Designing an antibody against probable small nuclear ribonucleoprotein G

The chemical problem at this site was one of mixed company: nonpolar side chains lay among charged and polar ones, mostly along strands, and a binder had to meet them all at close quarters. The target was probable small nuclear ribonucleoprotein G, and the binder was an antibody Fv. Computation, rather than measurement, supplied every structure and every verdict on whether binding rose, fell or held steady.

Target sequence: MSKAHPPEVKKYMDKRMMLKLNGGRAVTGILRGFDPFMNVVLDDTVEECKDNTKNNIGMVVIRGNSIVMVEALDRV

Starting antibody: VH: QVQLVQSGAEVKKPGASVKVSCKASGYDFADNFMHWVRQAPGQGLEWMGYILPLFNIIKYNEKFRGKATMTSDTSASTAYMELSSLRSDDTAVYYCARQSELRRYLAYWGQGTTVTVSS VL: DIVMTQSPSTLSASVGDRVTITCKASQDISSNLAWYQQKPGKAPKLLISDASTLQSGVPSRFSGSGSGTEFTLTISSLQPDDFATYFCQQYYSDPLTFGQGTKLEIK

Predicted starting complex, target first:
């Protein structure tokens, strides 16, 4: 799905997710929080750069308007 | 246009407390991590911790746990750091700084607040 | 805690010189390194992120390189505005830590 809404994301609390961001950036991390605007907090987050380099970036906030696509990596 | 404006210099006696403010403008205060960094006279920089106002997520450097208390007021776009039980070695300039979007490097800094603890 | 060690602590140089400041990390931090410039009485200013990414508005005479445990900041032709103290910072893991600083003085 190209863009999730807050009710769809709620069932993935504490599950690992992948977010595709603007500018070809991607992050994966554990969903720890979200708000009605799809601002989310991820923990244990890994950033995947265009050159396939992976960076551990810890706890981050991702703004809803930066999210292009959302994918749950853990089964519900 | 991002601006971080800190409260003015403070002179305190040992045992007192002080609350430093950092008023933010030009960006969305609530969903950005705010860090606090100190610099003792003639010394380097020490990271004290961060707060994310949106979810009230706070992390302290263990060195400052129990000494510093970080809070925020989203309606005023202001972050606060309170130092308790002040000692002379708490004398320093205290900076607030906003991190970058994803990484913990500090892109925008307040002007600093000098706290002097003397008897 | 990851210890960041800068060398030299003080560097004397003349306008026009090429200068290099080194920062060593006590463990592999990949490219999670930033460089800051600080002038007396002023807040630090971010120069470089990700070891080598020059920040907007920073003169191109500044460059950064390195990965893993050893990093350099280079000023290719020193200008009067460049006399300041320089700090490296790792953001690989918490707590964030800074090098002790390198003071760049006019000869």
């Amino acid at each position: 799905m190209s863009k999730a809404h807050p009710p769809e994301v709620k069932k993935y609390m504490d599950k690992r997710m992948m977010l595709k961001l603007n500018g070809g950036r991607a992050v994966t991390g554990i969903l720890r929080g979200f708000d009605p605007f799809m601002n989310v907090v991820l923990d244990d987050t890994v950033e995947e750069c265009k050159d396939n380099t992976k960076n551990n970036i810890g706890m981050v906030v991702i703004r809803g308007n930066s999210i292009v696509m959302v994918e749950a990596l853990d089964r519900v | 246009q991002v601006q971080l404006v800190q409260s003015g210099a403070e002179v305190k006696k040992p045992g007192a407390s002080v609350k430093v403010s950092c008023k933010a403008s030009g960006y969305d205060f609530a969903d950005n991590f705010m860090h606090w960094v100190r610099q003792a006279p003639g010394q380097g920089l020490e990271w004290m911790g961060y707060i994310l106002p949106l979810f009230n997520i706070i992390k302290y450097n263990e060195k400052f746990r129990g000494k510093a208390t970080m809070t925020s007021d989203t309606s005023a776009s202001t972050a606060y750091m309170e130092l308790s039980s002040l000692r002379s070695d708490d004398t320093a300039v205290y900076y607030c700084a906003r991190q970058s979007e994803l990484r913990r490097y500090l892109a925008y800094w307040g002007q600093g607040t000098t706290v002097t603890v003397s008897s | 805690d990851i210890v960041m060690t800068q060398s030299p602590s003080t560097l004397s140089a003349s306008v026009g010189d090429r200068v290099t400041i080194t920062c060593k990390a006590s463990q592999d931090i990949s490219s999670n390194l930033a460089w800051y410039q600080q002038k007396p009485g002023k807040a630090p200013k971010l120069l470089i992120s990700d070891a080598s990414t020059l920040q907007s508005g920073v003169p191109s005479r500044f460059s950064g390189s390195g990965s893993g445990t050893e990093f350099t900041l280079t000023i290719s032709s020193l200008q009067p505005d460049d006399f300041a103290t320089y700090f490296c910072q790792q953001y690989y893991s918490d707590p964030l830590t800074f090098g002790q600083g390198t003071k760049l003085e006019i000869k």

Residues were numbered sequentially along each chain, and those called heavy or light belonged to the antibody. At the start, heavy Phe33, Leu52, Phe55 and Ile57 covered a patch that included target Phe34, Val41, Met59, Val60 and Val61. Heavy Asp31, Glu101 and Arg103 formed salt bridges with target Arg63, Arg25 and Glu47, respectively. Each mutant was made from, and compared with, the best design so far, called the template.

1. Light Tyr92 to Asn gave a comparable predicted binder, and the template stayed. The tyrosine had only grazed target Asn56, and the asparagine found no steady partner, so little seemed to depend on this side chain. Elsewhere, heavy Leu102 settled against target Ile57 and Val60, while heavy Asn32 lost its hydrogen bond to target Arg63.

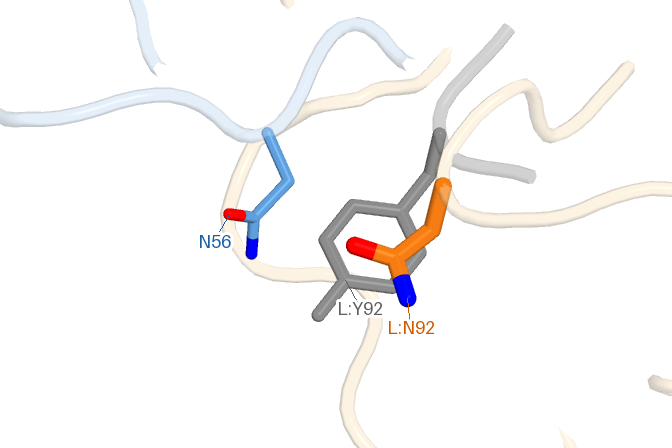
Light Tyr92 to Asn beside target Asn56, with the old side chain gray, the new one orange and the target blue. Here and below, any dashes link polar atoms that lie close in one sampled model; the text goes by what most predictions agree on, which may be fewer bonds.

2. Heavy Leu102 to Met with heavy Leu106 to Phe made a better predicted binder, which became the template. Heavy Leu102 had skimmed target Arg25, Glu47, Ile57, Val60 and Ile62, whereas the methionine rested against target Val60. Its longer, flexible side chain may have reached the surface more easily. Heavy position 106 had no steady target contact before or after, but the effects of the two substitutions could not be separated.

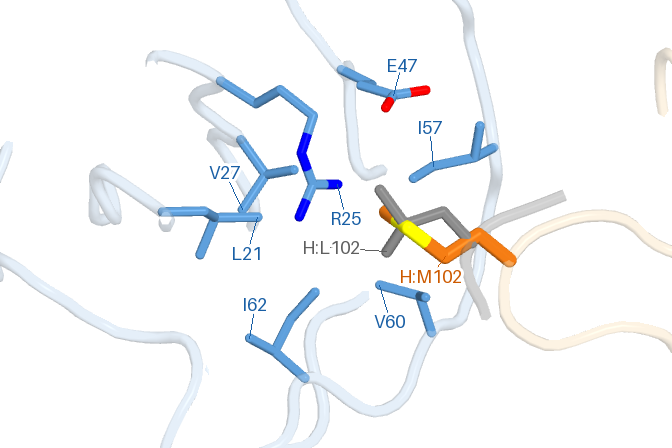
Heavy Leu102 to Met among target Leu21, Val27, Glu47, Ile57, Val60 and Ile62.

3. With heavy Asp31 to Leu, the mutant was a far better predicted binder and took over as template. The salt bridge to target Arg63 gave way to packing against target Asn39, Val61 and Arg63, although heavy Phe33 let go of that valine. Arginine has a hydrocarbon stem beneath its charged tip, and covering such nonpolar surface was plausibly worth more than an ion pair competing with water.

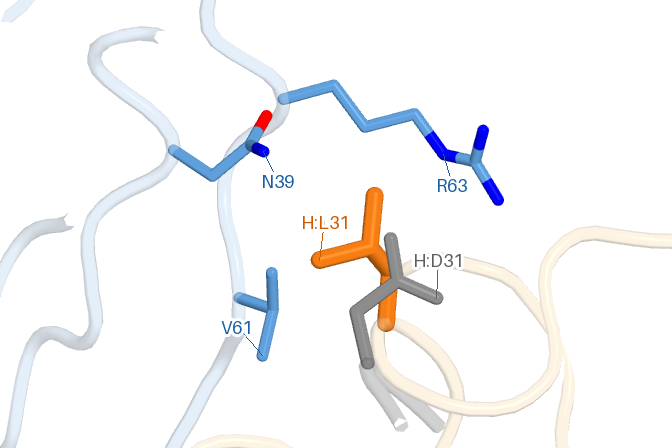
Heavy Asp31 to Leu with target Asn39, Val61 and Arg63.

4. Heavy Met102 to Val plus heavy Arg103 to Lys produced a far poorer predicted binder and was dropped. In the current template, the methionine lay against target Val27, Glu47 and Ile57; valine reached only the isoleucine. The lysine also leaned on target Ile57, giving up the arginine's salt bridge to target Glu47 and its contact with target Asn55. Both substitutions preserved chemical class but shortened the reach, and either could have been responsible.

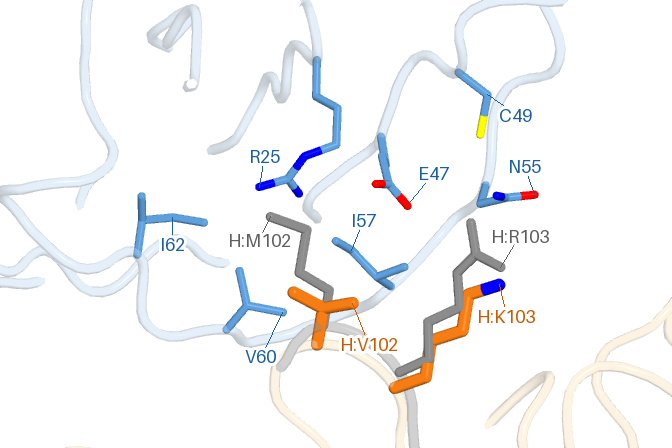
Heavy Met102 to Val and Arg103 to Lys near target Glu47, Asn55 and Ile57.

5. Heavy Leu31 to Asp was paired with heavy Met102 to Tyr, and the result, a far poorer predicted binder, was discarded. Aspartate recovered the salt bridge to target Arg63 but lost the packing against target Asn39 and Val61. Tyrosine lay against target Arg25 and Ile62 instead of the methionine's partners. Undoing the earlier leucine gain could have explained the fall by itself, leaving the ring's effect uncertain.

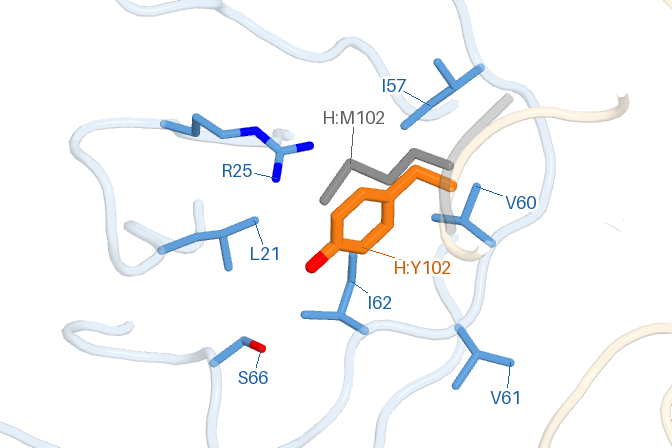
Heavy Met102 to Tyr among target Leu21, Arg25, Ile57, Val60 and Ile62.

6. Light Tyr92 to Leu left the mutant about as good a predicted binder as the template, and was not kept. Both side chains merely brushed target Asn56. Heavy Arg103 picked up contact with target Ile57 and heavy Met102 lost contact with target Glu47, with little apparent net effect.

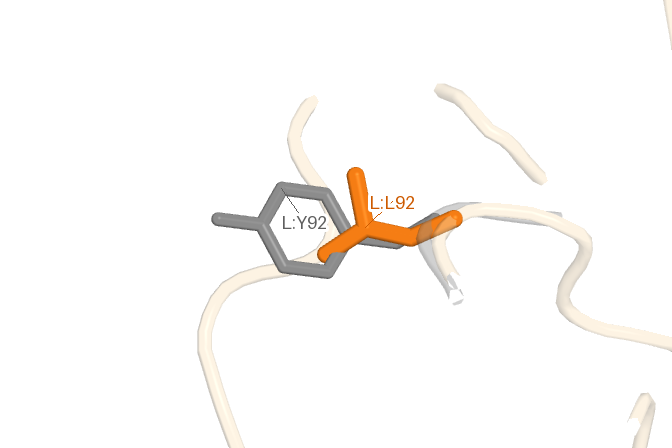
Light Tyr92 to Leu, with no target residue near enough to be drawn.

7. Heavy Leu31 to Asn yielded a poorer predicted binder, so leucine stayed. Packing against target Asn39, Val61 and Arg63 was replaced by a backbone hydrogen bond to that arginine. Heavy Asn32 also bonded to the arginine, and heavy Phe33 regained target Val61, but these did not compensate. Since asparagine is close to leucine in size and uncharged, the comparison suggested that nonpolar character mattered here, beyond simply removing a charge.

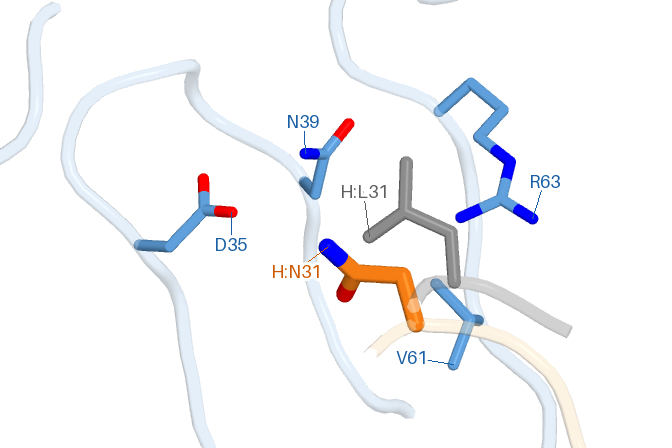
Heavy Leu31 to Asn with target Asp35, Asn39, Val61 and Arg63.

8. Combining heavy Leu31 to Glu with heavy Ile57 to Met gave a far poorer predicted binder, and neither was retained. Glutamate exchanged the leucine's packing for a hydrogen bond to target Asn39 and a salt bridge to target Arg63. The methionine kept target Val41 but traded target Met59 for Arg32. The result fitted a preference for nonpolar contact at heavy position 31, though the methionine may have shared the blame.

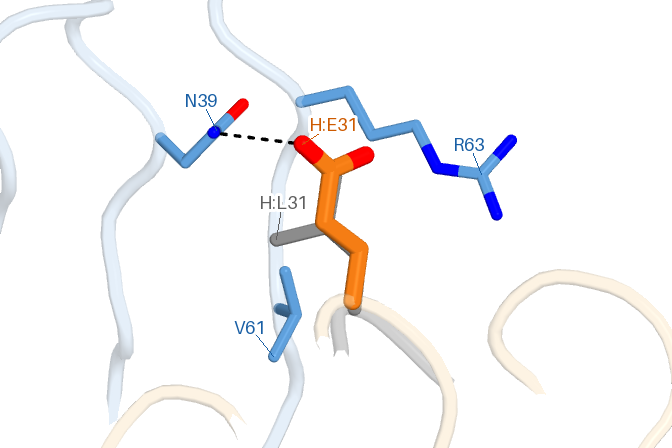
Heavy Leu31 to Glu beside target Asn39, Val61 and Arg63.

9. The mutant carrying heavy Gln99 to Gly and light Tyr92 to Asn was a better predicted binder, and both went forward. Heavy position 99 had no steady target contact in either form, and light position 92 still only grazed target Asn56. Heavy Leu52 gained target Val41, while heavy Leu31 lost target Val61 and heavy Arg104 lost its hydrogen bond to the backbone of target Met59. These contacts did not explain the gain. The light substitution alone had been neutral earlier, hinting at a role for glycine, perhaps through loop shape.

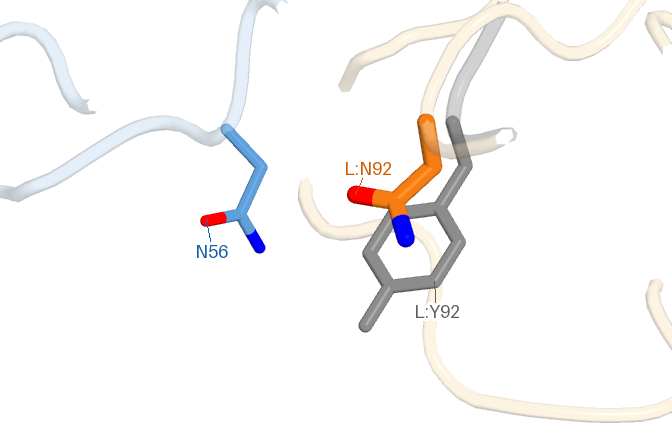
Light Tyr92 to Asn next to target Asn56.

10. Heavy Asn32 to His, heavy Ser100 to Ala and light Asn32 to Leu together made a better predicted binder, the new template. Neither heavy position held a steady target contact before or after. Light Leu32 packed against target Asn55, where the asparagine had made a hydrogen bond. Heavy Arg104 now bonded to the backbone of target Asn56 and lay against target Ile57, and light Asn92 hydrogen-bonded to target Asn56. This closer fit along the strand may have outweighed heavy Ile57 losing target Met59, but no single substitution could be credited.

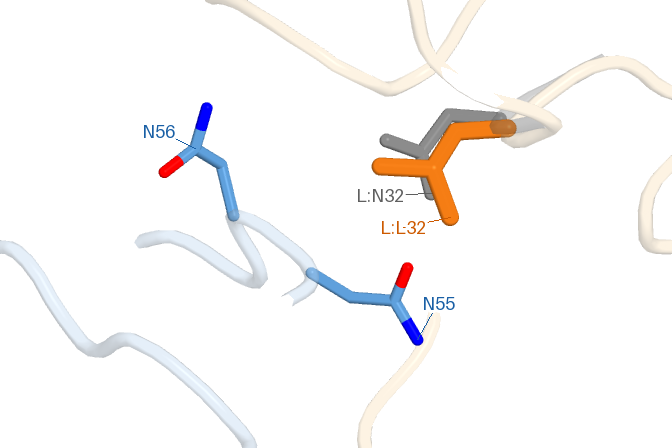
Light Asn32 to Leu with target Asn55 and Asn56.

11. Heavy Phe33 to Met with heavy Arg104 to Lys was a poorer predicted binder, and the template stood. The ring had covered target Met59 and Val60; methionine kept only the former. Lysine barely reached the strand, losing the arginine's backbone bond at target Asn56 and its packing against target Ile57. Light Asn92 lost its hydrogen bond too. The broad, flat groups of the original residues may have offered a fit that slimmer chains could not.

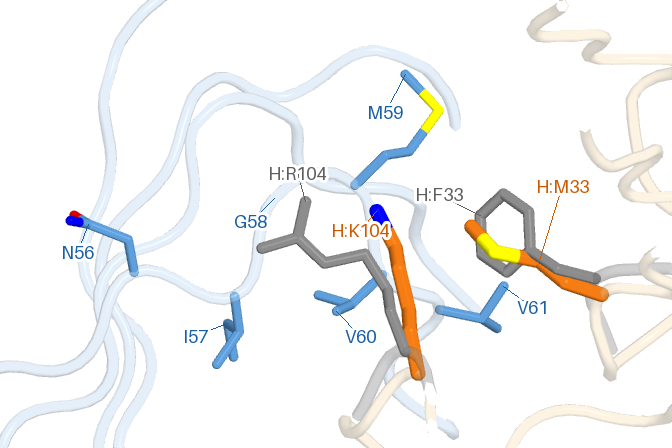
Heavy Phe33 to Met and Arg104 to Lys along target Asn56 through Val61.

12. Three reversions, heavy Leu31 to Asp, light Leu32 to Asn and light Asn92 to Tyr, produced a far poorer predicted binder and were set aside. Aspartate again swapped packing for a salt bridge to target Arg63. Light Asn32 scarcely met target Asn55, although light Tyr92 kept a hydrogen bond to target Asn56. Heavy Arg104 lost its hold on target Asn56 and Ile57, so both regions could have contributed.

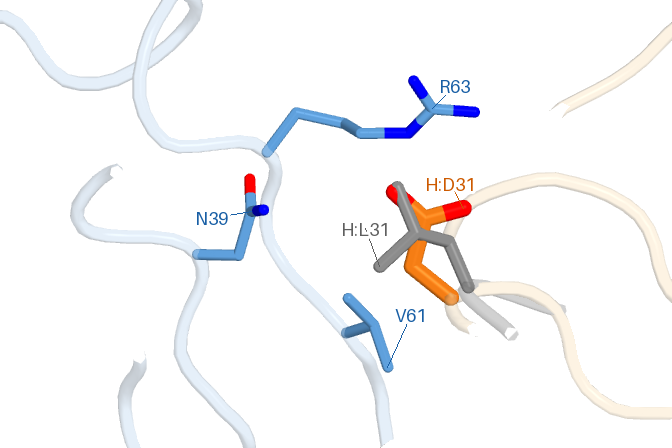
Heavy Leu31 to Asp near target Asn39, Val61 and Arg63.

13. Heavy Asp28 to Glu and heavy Arg103 to Gln resulted in a poorer predicted binder, and neither was adopted. Glutamate formed a salt bridge to target Arg63 where aspartate had lacked a steady partner. Glutamine rested against target Ile57 but could not replace the arginine's salt bridge to target Glu47. One reading was that the bridge lost mattered more than the bridge gained, consistent with the earlier lysine mutant at this position.

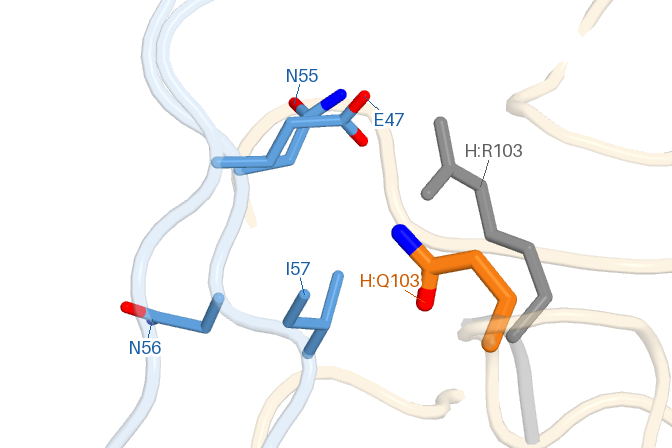
Heavy Arg103 to Gln with target Glu47, Asn55, Asn56 and Ile57.

14. With heavy Tyr50 to Val, heavy Met102 to Asp and light Asn92 to His, the mutant was a far poorer predicted binder and went no further. In this template, methionine nestled against target Leu21, Glu47, Ile57 and Ile62. Aspartate instead touched target Val60 and bridged to target Arg25, but brought its negative charge close to target Glu47. Lost packing and repulsion were plausible costs, though not isolated ones. Valine gave up the tyrosine's glancing contact with target Met59, and heavy Arg104 released target Asn56 and Ile57, while histidine kept the bond to that asparagine and packed against it.

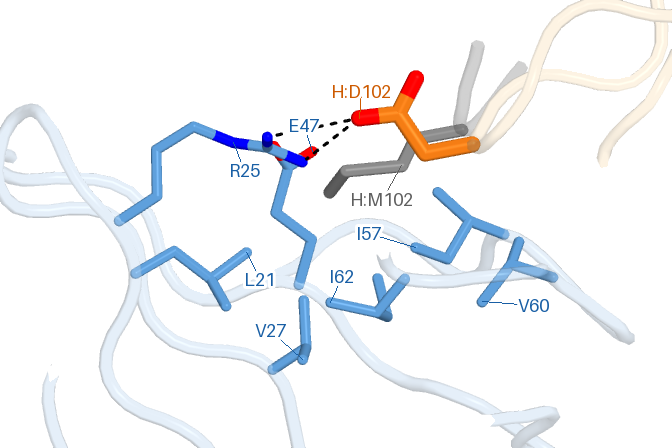
Heavy Met102 to Asp among target Leu21, Arg25, Glu47, Ile57, Val60 and Ile62.

15. Heavy Phe29 to Leu made a poorer predicted binder, so phenylalanine remained. Neither residue had a steady contact with the target, and the interface offered no explanation. A phenylalanine here commonly tucks into the antibody itself, so it may have supported the loop carrying heavy Leu31 and Phe33.

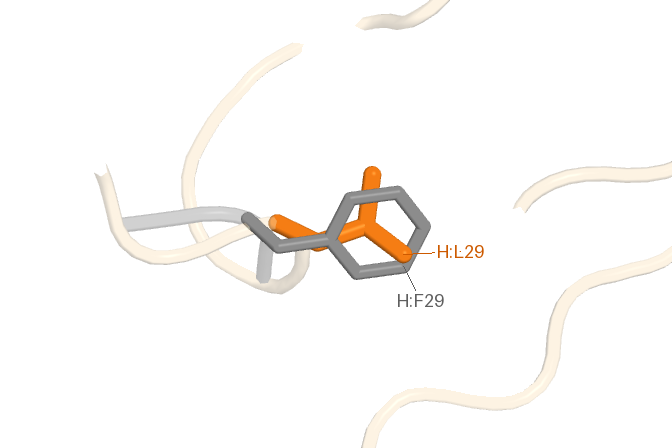
Heavy Phe29 to Leu, with no target residue within drawing distance.

16. Heavy Met102 to Lys alongside light Leu32 to Gln gave a poorer predicted binder, leaving the template unchanged. Of the methionine's partners, lysine kept only target Ile62, and its positive charge sat near target Arg25. Glutamine still lay against target Asn55 and added a bond to the backbone of target Asn56, while light Asn92 lost its own bond to that residue. Either substitution could have hurt, but charges of both signs at heavy position 102 had now met a like-charged neighbor.

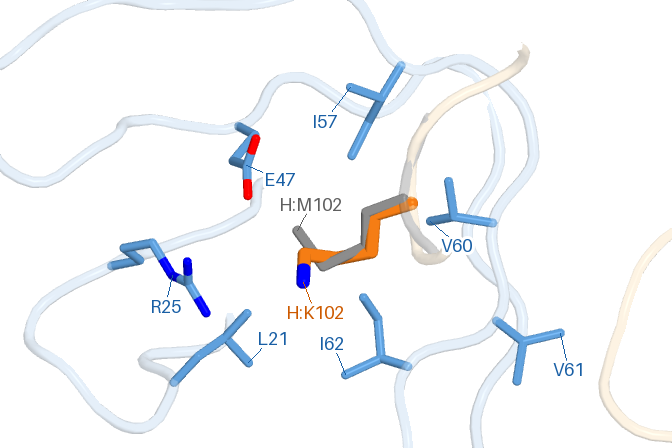
Heavy Met102 to Lys among target Leu21, Arg25, Glu47, Ile57 and Ile62.

The best design overall was mutant 10, a far better predicted binder than the start, with a confidently modelled interface. It carried heavy Leu31, His32, Gly99, Ala100, Met102 and Phe106, together with light Leu32 and Asn92.

Final antibody: VH: QVQLVQSGAEVKKPGASVKVSCKASGYDFALHFMHWVRQAPGQGLEWMGYILPLFNIIKYNEKFRGKATMTSDTSASTAYMELSSLRSDDTAVYYCARGAEMRRYFAYWGQGTTVTVSS VL: DIVMTQSPSTLSASVGDRVTITCKASQDISSLLAWYQQKPGKAPKLLISDASTLQSGVPSRFSGSGSGTEFTLTISSLQPDDFATYFCQQYNSDPLTFGQGTKLEIK

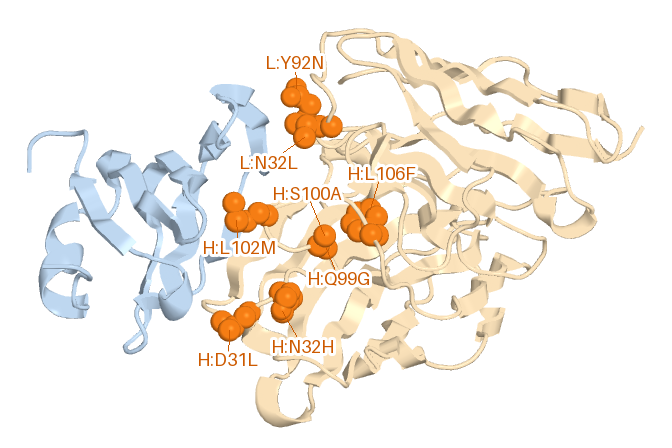
The whole final complex, with the target pale blue, the antibody pale orange and side chains that differ from the start as orange spheres.

What, then, did the predictions favor? Most clearly, they favored nonpolar leucine at heavy position 31, against target Asn39 and Arg63. At heavy position 102, they appeared to prefer a long, flexible, uncharged side chain, with methionine reaching target Leu21, Ile57 and Ile62. Heavy Phe33, Leu52, Phe55 and Ile57 supplied aromatic and aliphatic cover for the neighboring patch. On evidence from combined substitutions, the predictions also favored heavy Arg103 for target Glu47, heavy Arg104 for the backbone of target Asn56, and light Leu32 against target Asn55. Light position 92 was comparatively tolerant.

The choices to avoid, by these predictions, were acidic or polar residues at heavy position 31, loss of the ring at heavy position 29 and, less certainly, short or charged residues at heavy position 102 or lysine in place of either arginine. A new salt bridge did not make a better predicted binder when it came at the expense of nonpolar packing.